# Side-chain swaps in a minibinder against a Legionella DUF1840 protein

The target was a DUF1840 domain-containing protein from Legionella spiritensis, possibly a single domain of it, and the starting design was a helical minibinder of 87 residues. All structures and outcomes here are a structural model's predictions, plausible but never measured.

Target sequence: MLIQFKSDAYENITMFGDIAIHLLKMMGQSGVVPGALKAEEIPEALASLEKSLRREYPLDNEENLPEDDDNSPPIHLSQRAFPLINMLKSAQEKNCSIIWQKQ

Starting design: VNILLMSRKDLIRKIRRILRLFLFVIKYVDGELKDDYKKLYSQFLQYLKRAEAGQDIESVKRTVINNIYSHGIDDLKYYIKKIRKKQ

Predicted starting complex, target first:
């Protein structure tokens, strides 16, 4: 499943649905599609996402992994989140909403 | 990456390379994942058509950058590498 994020503040973003829903939950959202964030909700959502990304890449309770993620999971969620983080930042700056929907 | 500085010809070459990567993965994945990569292929084919027509080049560049990050080009190379090991 593909999910598209749209905002007047940024170019459209398409993501795989499992990744998009995971990121939405890290933003403090239910992960229901379709959905929306009002401009006033964005600062808290952005802060929650960034906090959860640090937690989701725990350098772990078991081992201290190097900061170099090339030797860790092949999928780097923080890299895949980068466009959505930029959309959130731009929408916050421009006081725009964000919506998401199935492709 | 230097996508924002690319000429139209270089952008077209980049999109065509991405399309070939998608076709390769489509061949070896199954189910909903296969359908998702087919949708991405169609989406990037539209980007290619816009670039070839010379329409909205800067918007196409930004859209391609976003999709490179959100889909992780390194992840795509990783899946191709795993597929080749199965053969």
């Amino acid at each position: 499943m593909l999910i598209q994020f749209k905002s007047d503040a940024y170019e459209n973003i398409t993501m795989f649905g499992d990744i998009a829903i995971h990121l939405l939950k890290m933003m403090g959202q239910s992960g229901v599609v379709p959905g929306a964030l009002k401009a006033e909700e964005i600062p808290e959502a952005l802060a929650s996402l960034e906090k959860s990304l640090r937690r989701e890449y725990p350098l772990d309770n078991e081992e201290n992994l190097p900061e170099d993620d090339d030797n860790s999971p092949p999928i780097h969620l923080s890299q895949r989140a980068f466009p959505l983080i930029n959309m959130l930042k731009s929408a916050q700056e421009k006081n725009c909403s964000i919506i998401w929907q199935k492709q | 990456v230097n996508i924002l500085l690319m000429s139209r010809k270089d952008l077209i070459r980049k999109i065509r390379r991405i399309l070939r990567l998608f076709l390769f993965v489509i061949k070896y994945v199954d189910g909903e994942l296969k359908d998702d990569y087919k949708k991405l292929y169609s989406q990037f084919l539209q980007y290619l058509k816009r670039a070839e027509a010379g329409q909205d080049i800067e918007s196409v560049k930004r859209t391609v950058i976003n999709n490179i990050y959100s889909h992780g080009i390194d992840d795509l190379k990783y899946y191709i590498k795993k597929i080749r090991k199965k053969q």

The binder's helix 2 lay along the target's M1 and its strand residues L2, T14 and F16. Binder E32 and D36 hydrogen-bonded to the M1 backbone, Y37, K39 and L40 covered L2 and F16 between them, and Q43 bonded to T14.

On helix 3, binder S70 and H71 bonded to the target's T14 backbone, N66 bonded to Y10, and Y69 rested on P83 in a target helix. Salt bridges joined binder R62 to target E11 and binder D75 to target R80.

Each mutant was built on the incumbent, the best design so far, and its swaps were carried forward only if it improved on that design.

## 1. E32→F

Of the two, the incumbent and the E32→F mutant, the better predicted binder was the incumbent. The glutamate on helix 2 had lain against target M1 and hydrogen-bonded to its backbone. The mutant could not be placed reliably, so its contacts were unknown, but a phenyl ring cannot supply that bond.

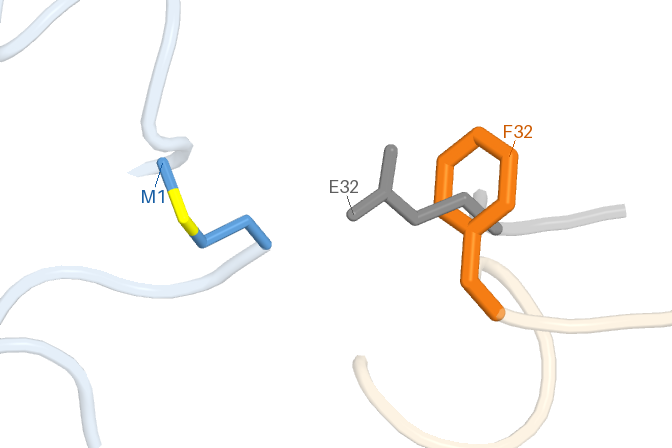
E32→F beside target M1, with the old side chain in gray, the new one in orange and target residues in blue. Throughout, dashed lines are the polar contacts of just the one model drawn; the text goes by what most predictions agree on, which may be fewer bonds.

## 2. Y69→F/S70→A

Y69→F/S70→A was expected to strengthen the complex, and this mutant became the incumbent. Each swap removed a hydroxyl from helix 3 while preserving a nonpolar contact, F69 with target P83 and A70 with target M15. The serine's bond to the target's T14 backbone disappeared, and binder N67 gained one there. A less polar face may have suited the proline and methionine, though neither swap was tested alone.

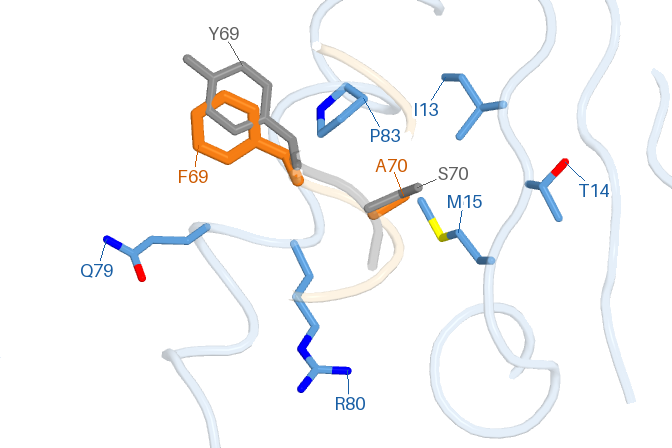
Y69→F/S70→A among target I13, T14, M15, Q79, R80 and P83.

## 3. E32→V

Judged against the incumbent, E32→V greatly diminished predicted binding. No dependable pose emerged. Valine, like phenylalanine, cannot reproduce the glutamate's bond to the target's M1 backbone. With both a small and a large hydrophobe faring poorly, polarity seemed to matter more here than size.

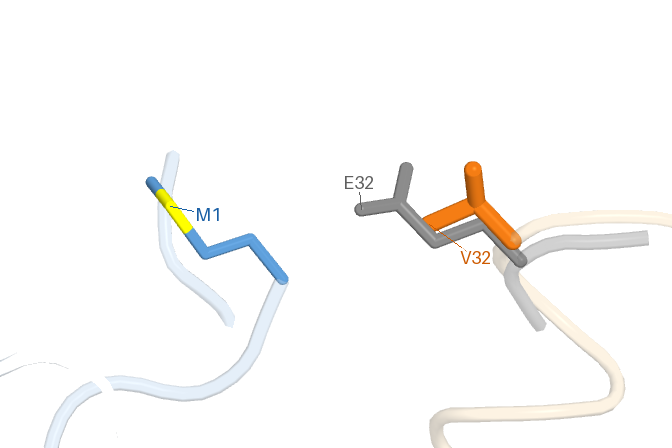
E32→V next to target M1.

## 4. F69→L

The modelled grip of the F69→L mutant loosened sharply. The ring had rested on target P83, whereas the leucine mutant had no trustworthy placement to inspect. The contacts left the loss unexplained, but hydrophobicity alone was apparently not enough at this position.

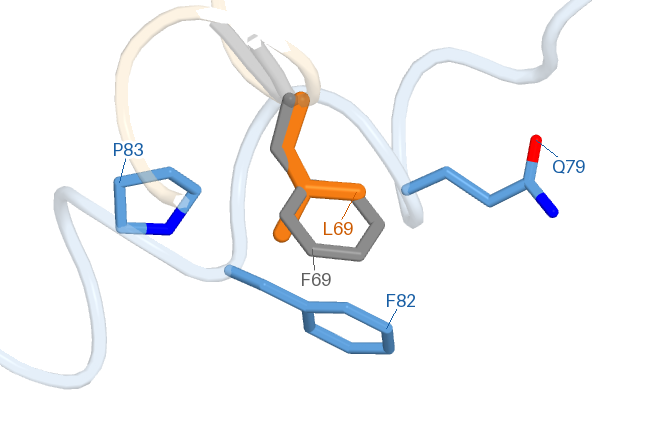
F69→L near target Q79, F82 and P83.

## 5. H71→R

Between the incumbent and the H71→R mutant, the predictions favored the incumbent. The histidine, on helix 3, had leaned on target T14. Arginine gave up that contact, leaving a backbone hydrogen bond with target R80. A long, charged side chain was probably a poor match for the largely nonpolar surface nearby, especially with another arginine close at hand.

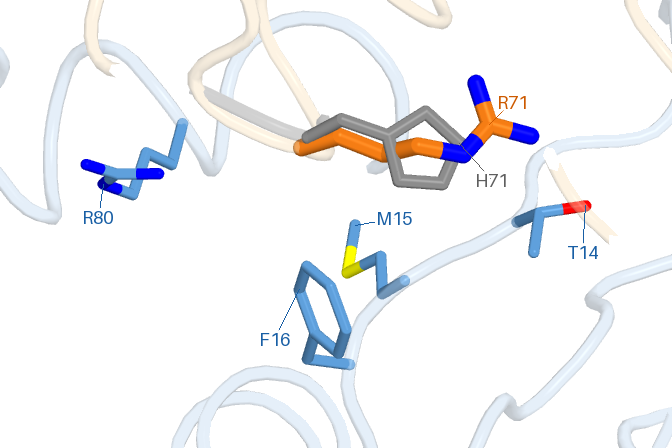
H71→R with target T14, M15, F16 and R80.

## 6. H71→L

H71→L was expected to strengthen the complex greatly, and it was carried forward. Where the incumbent's histidine touched only target T14, leucine spread across T14, M15 and F16. It likely buried this stretch of strand without taking polar atoms away from water, a cost that histidine and arginine would both bear.

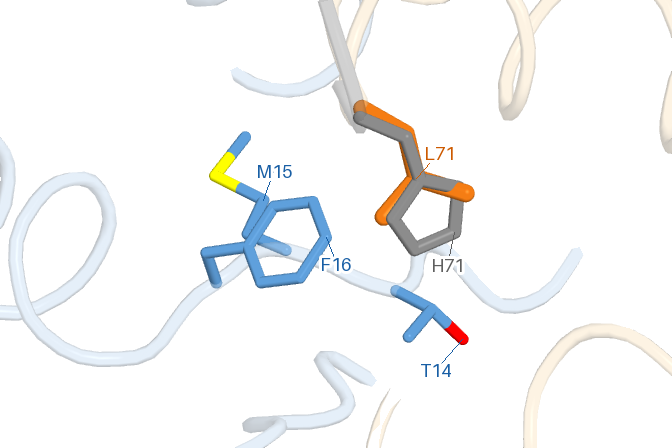
H71→L against target T14, M15 and F16.

## 7. T63→N/F69→Q

Relative to the incumbent, T63→N/F69→Q made essentially no difference to predicted binding. On helix 3, T63 had grazed the target's loop residues E11 and N12, and asparagine settled against E11. Q69 kept the contact with target P83, extended to Q79 and F82, and hydrogen-bonded to the Q79 backbone. The added contacts brought no net gain, but showed that position 69 could do without a ring.

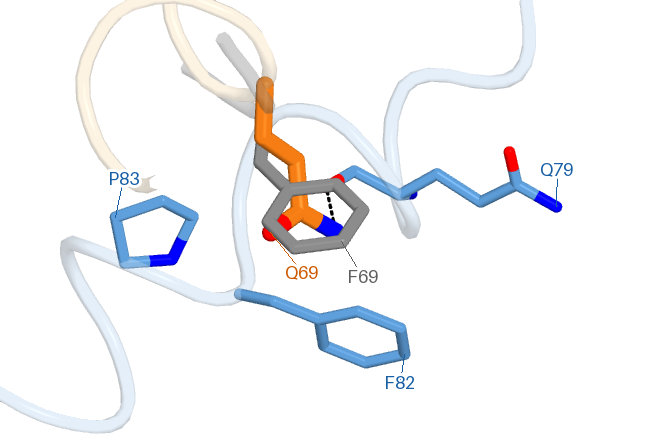
F69→Q beside target Q79, F82 and P83.

## 8. L40→A/F69→E/Y79→F

The computed grip of the L40→A/F69→E/Y79→F mutant neither tightened nor loosened. Shortening L40 on helix 2 gave up target F16 and most of the contact with L2. Binder K39 also left L2, while D36 moved onto F16, perhaps compensating in part. E69 still lay on target P83. On helix 4, binder Y79 had only brushed target D70, and phenylalanine made no lasting contact.

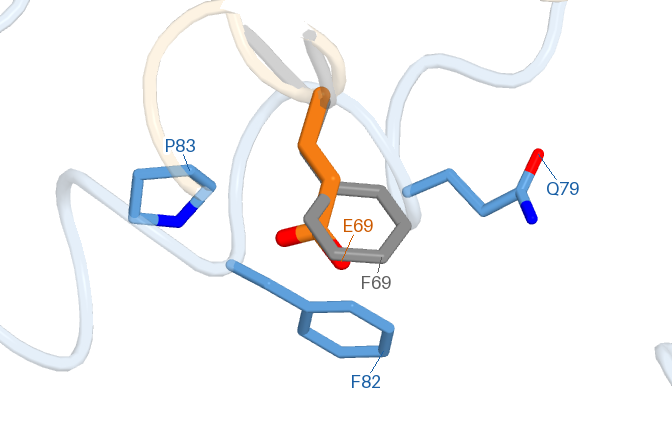
F69→E near target Q79, F82 and P83.

## 9. D36→M/N67→V/D75→Q

Of the incumbent and the D36→M/N67→V/D75→Q mutant, the incumbent was by far the better predicted binder. M36 touched target M1, L2 and F16 but lacked the aspartate's bond to the M1 backbone. V67 could not replace the asparagine's bonds to the backbone of target N12 and T14. Q75 lay against target I75, having lost the salt bridge to R80 and a bond to H76.

Binder E32, Y37 and K39 also lost contacts, which new backbone bonds from A70 and L71 to target R80 did not offset. The lost polar links were a plausible cause, but no single swap could be blamed.

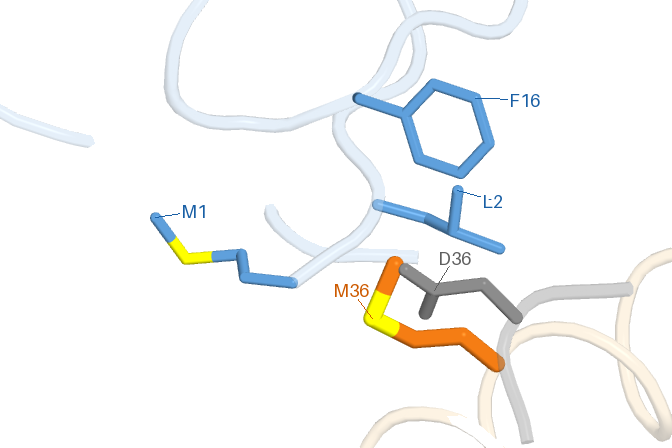
D36→M with target M1, L2 and F16.

## 10. A70→S/G72→L/D75→E

A70→S/G72→L/D75→E was expected to weaken the complex severely. Serine stayed against target M15 and regained its bond to the T14 backbone, while binder N67 lost its own, suggesting that they competed. In the loop after helix 3, G72 had scarcely reached target R80, and leucine met both I19 and R80. E75 kept the salt bridge but shed contacts with target P74 and H76. Replacing a flexible glycine may have strained the loop, although the effects could not be separated.

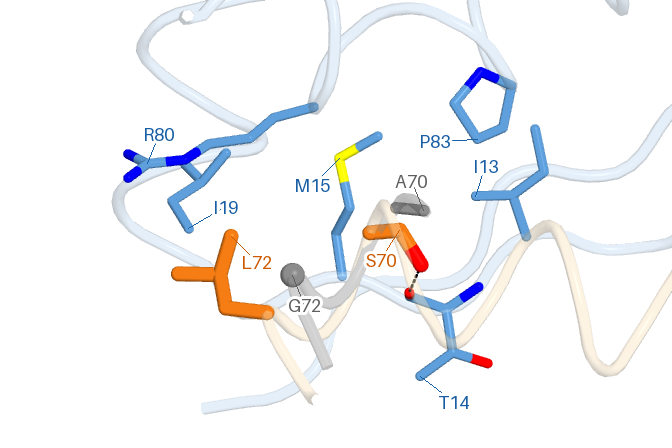
A70→S/G72→L among target I13, T14, M15, I19, R80 and P83.

## 11. D36→R

Judged against the incumbent, D36→R left predicted binding much diminished. Arginine lay along target L2 and F16, but the aspartate's contact and backbone bond with M1 were gone, and binder E32 came off M1 too. As with methionine at this position, reaching F16 coincided with losing the bond. A short acidic group seemed to anchor the beginning of the target chain.

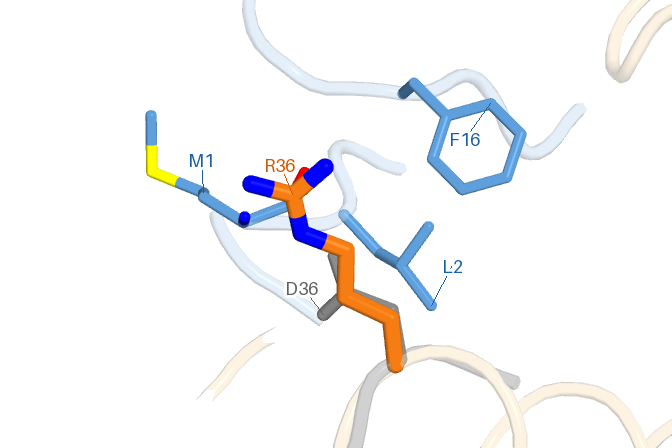
D36→R beside target M1, L2 and F16.

## 12. E32→L/A70→K/G72→Q

The modelled grip of the E32→L/A70→K/G72→Q mutant loosened drastically, and its position on the target was uncertain. Leucine was another hydrophobe in place of the glutamate bonded to target M1, which might have sufficed to cause the loss. Lysine could also have crowded the spot where alanine met target M15, and glutamine replaced the loop glycine near target R80.

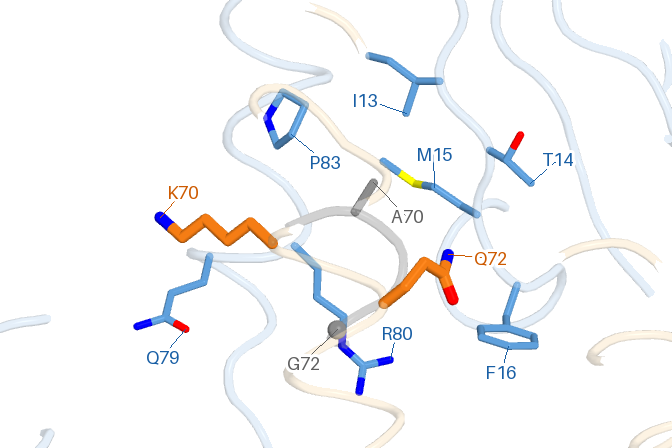
A70→K/G72→Q laid onto the earlier design's pose, with target I13, T14, M15, F16, Q79, R80 and P83.

## 13. K82→D

Of the two, the incumbent and the K82→D mutant, neither was the better predicted binder. The lysine on helix 4 had only skimmed target D68, and aspartate held no consistent contact. The position was probably too peripheral for a charge reversal to matter.

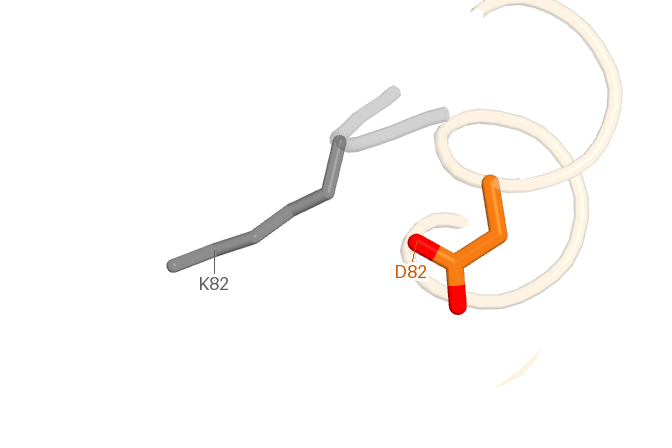
K82→D with the old binder laid onto the new pose and no target residue close enough to draw.

## 14. Q43→M/F69→K

Q43→M/F69→K was expected to leave the complex about as strong as before. Methionine exchanged the glutamine's hydrogen bonds to target T14 and Q103 for nonpolar contact with T14. K69 rested on target P83, as glutamate and glutamine had. This suggested that the methylene groups of a long side chain could cover the proline whatever the charge at the tip.

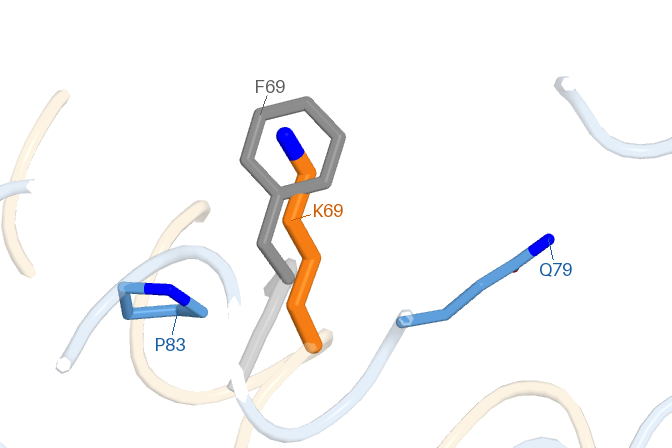
F69→K next to target Q79 and P83.

## 15. R17→E/S59→R

Compared with the incumbent, R17→E/S59→R conferred no real change in predicted binding. Position 17, on helix 1, stayed clear of the target with either residue. On helix 3, arginine lay against target E11, which serine had hardly reached. Despite the opposite charges, it formed no salt bridge there.

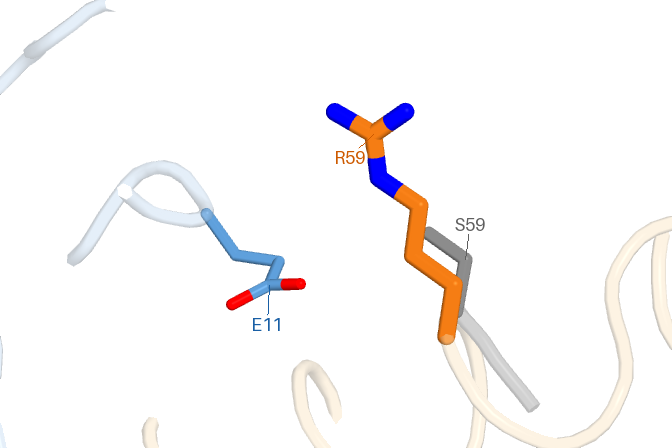
S59→R beside target E11.

## 16. K39→Q/Q43→M

The computed grip of the K39→Q/Q43→M mutant held about steady. Q39 preserved the lysine's contact with target L2 and its bond to the Q103 backbone, and also leaned on Q103. M43 again traded its hydrogen bonds for contact with target T14. Neither the charge at 39 nor the amide at 43 appeared essential.

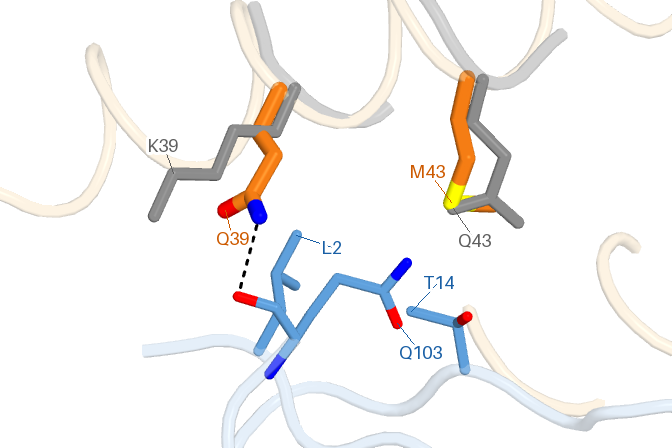
K39→Q/Q43→M with target L2, T14 and Q103.

## 17. I65→S/I68→A/F69→Q

Between the incumbent and the I65→S/I68→A/F69→Q mutant, the better predicted binder was the mutant, which became the incumbent. Q69 stayed on target P83 and added a hydrogen bond to the Q79 backbone. Positions 65 and 68, also on helix 3, had no persistent target contact before or after. Because F69→Q had brought no gain alongside T63→N, the new bond could not simply be credited. Trimming the isoleucines may have changed how the helix sat, but the contacts did not show this.

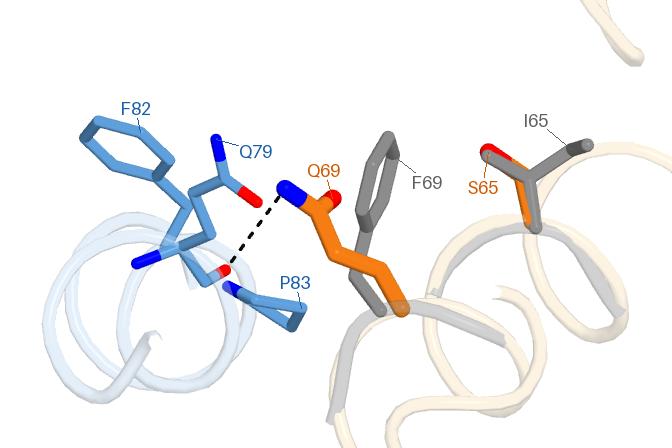
F69→Q and I65→S, with target Q79, F82 and P83.

## The best design and what the target favors

The last incumbent was the best overall, carrying I65→S/I68→A/Y69→Q/S70→A/H71→L relative to the start. It was predicted to bind far better than the starting design, with a confidently modelled interface.

Final design: VNILLMSRKDLIRKIRRILRLFLFVIKYVDGELKDDYKKLYSQFLQYLKRAEAGQDIESVKRTVSNNAQALGIDDLKYYIKKIRKKQ

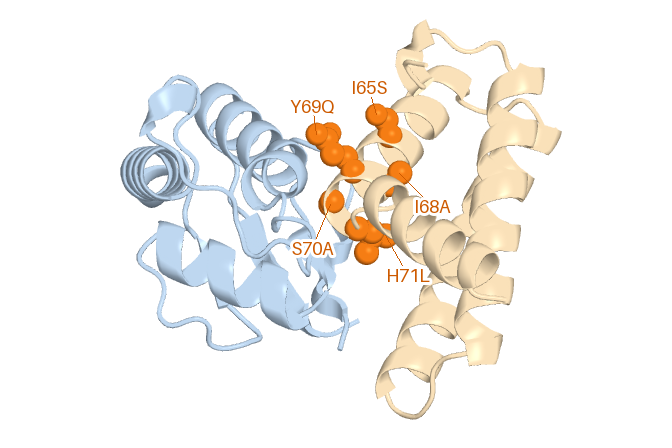
The whole final complex, with the target in pale blue, the binder in pale orange and the side chains that differ from the start as orange spheres.

The predictions favored a nonpolar center with polar anchors around it. Leucine at binder position 71, covering target T14, M15 and F16, gave the clearest gain from a single swap. Beside it, the better designs had a small alanine at 70 against M15. At the target's M1, the predictions favored keeping binder E32 and D36, and disfavored hydrophobes at 32 or arginine at 36.

Binder N67, bonded to the target's N12 and T14 backbone, D75, paired with target R80, and the loop residue G72 also looked worth keeping, though they were changed only in combinations. Binder Y37, R62 and N66 contacted the target but went untested.

Over target P83, position 69 accepted an aromatic ring or a long polar side chain, with glutamine in the best design, but not leucine. Binder positions 39, 40 and 43 tolerated the swaps tried, and charge changes at 17, 59 and 82 offered no predicted gain. Above all, the predictions argued against putting arginine on the nonpolar center or giving up the polar anchors for more nonpolar contact.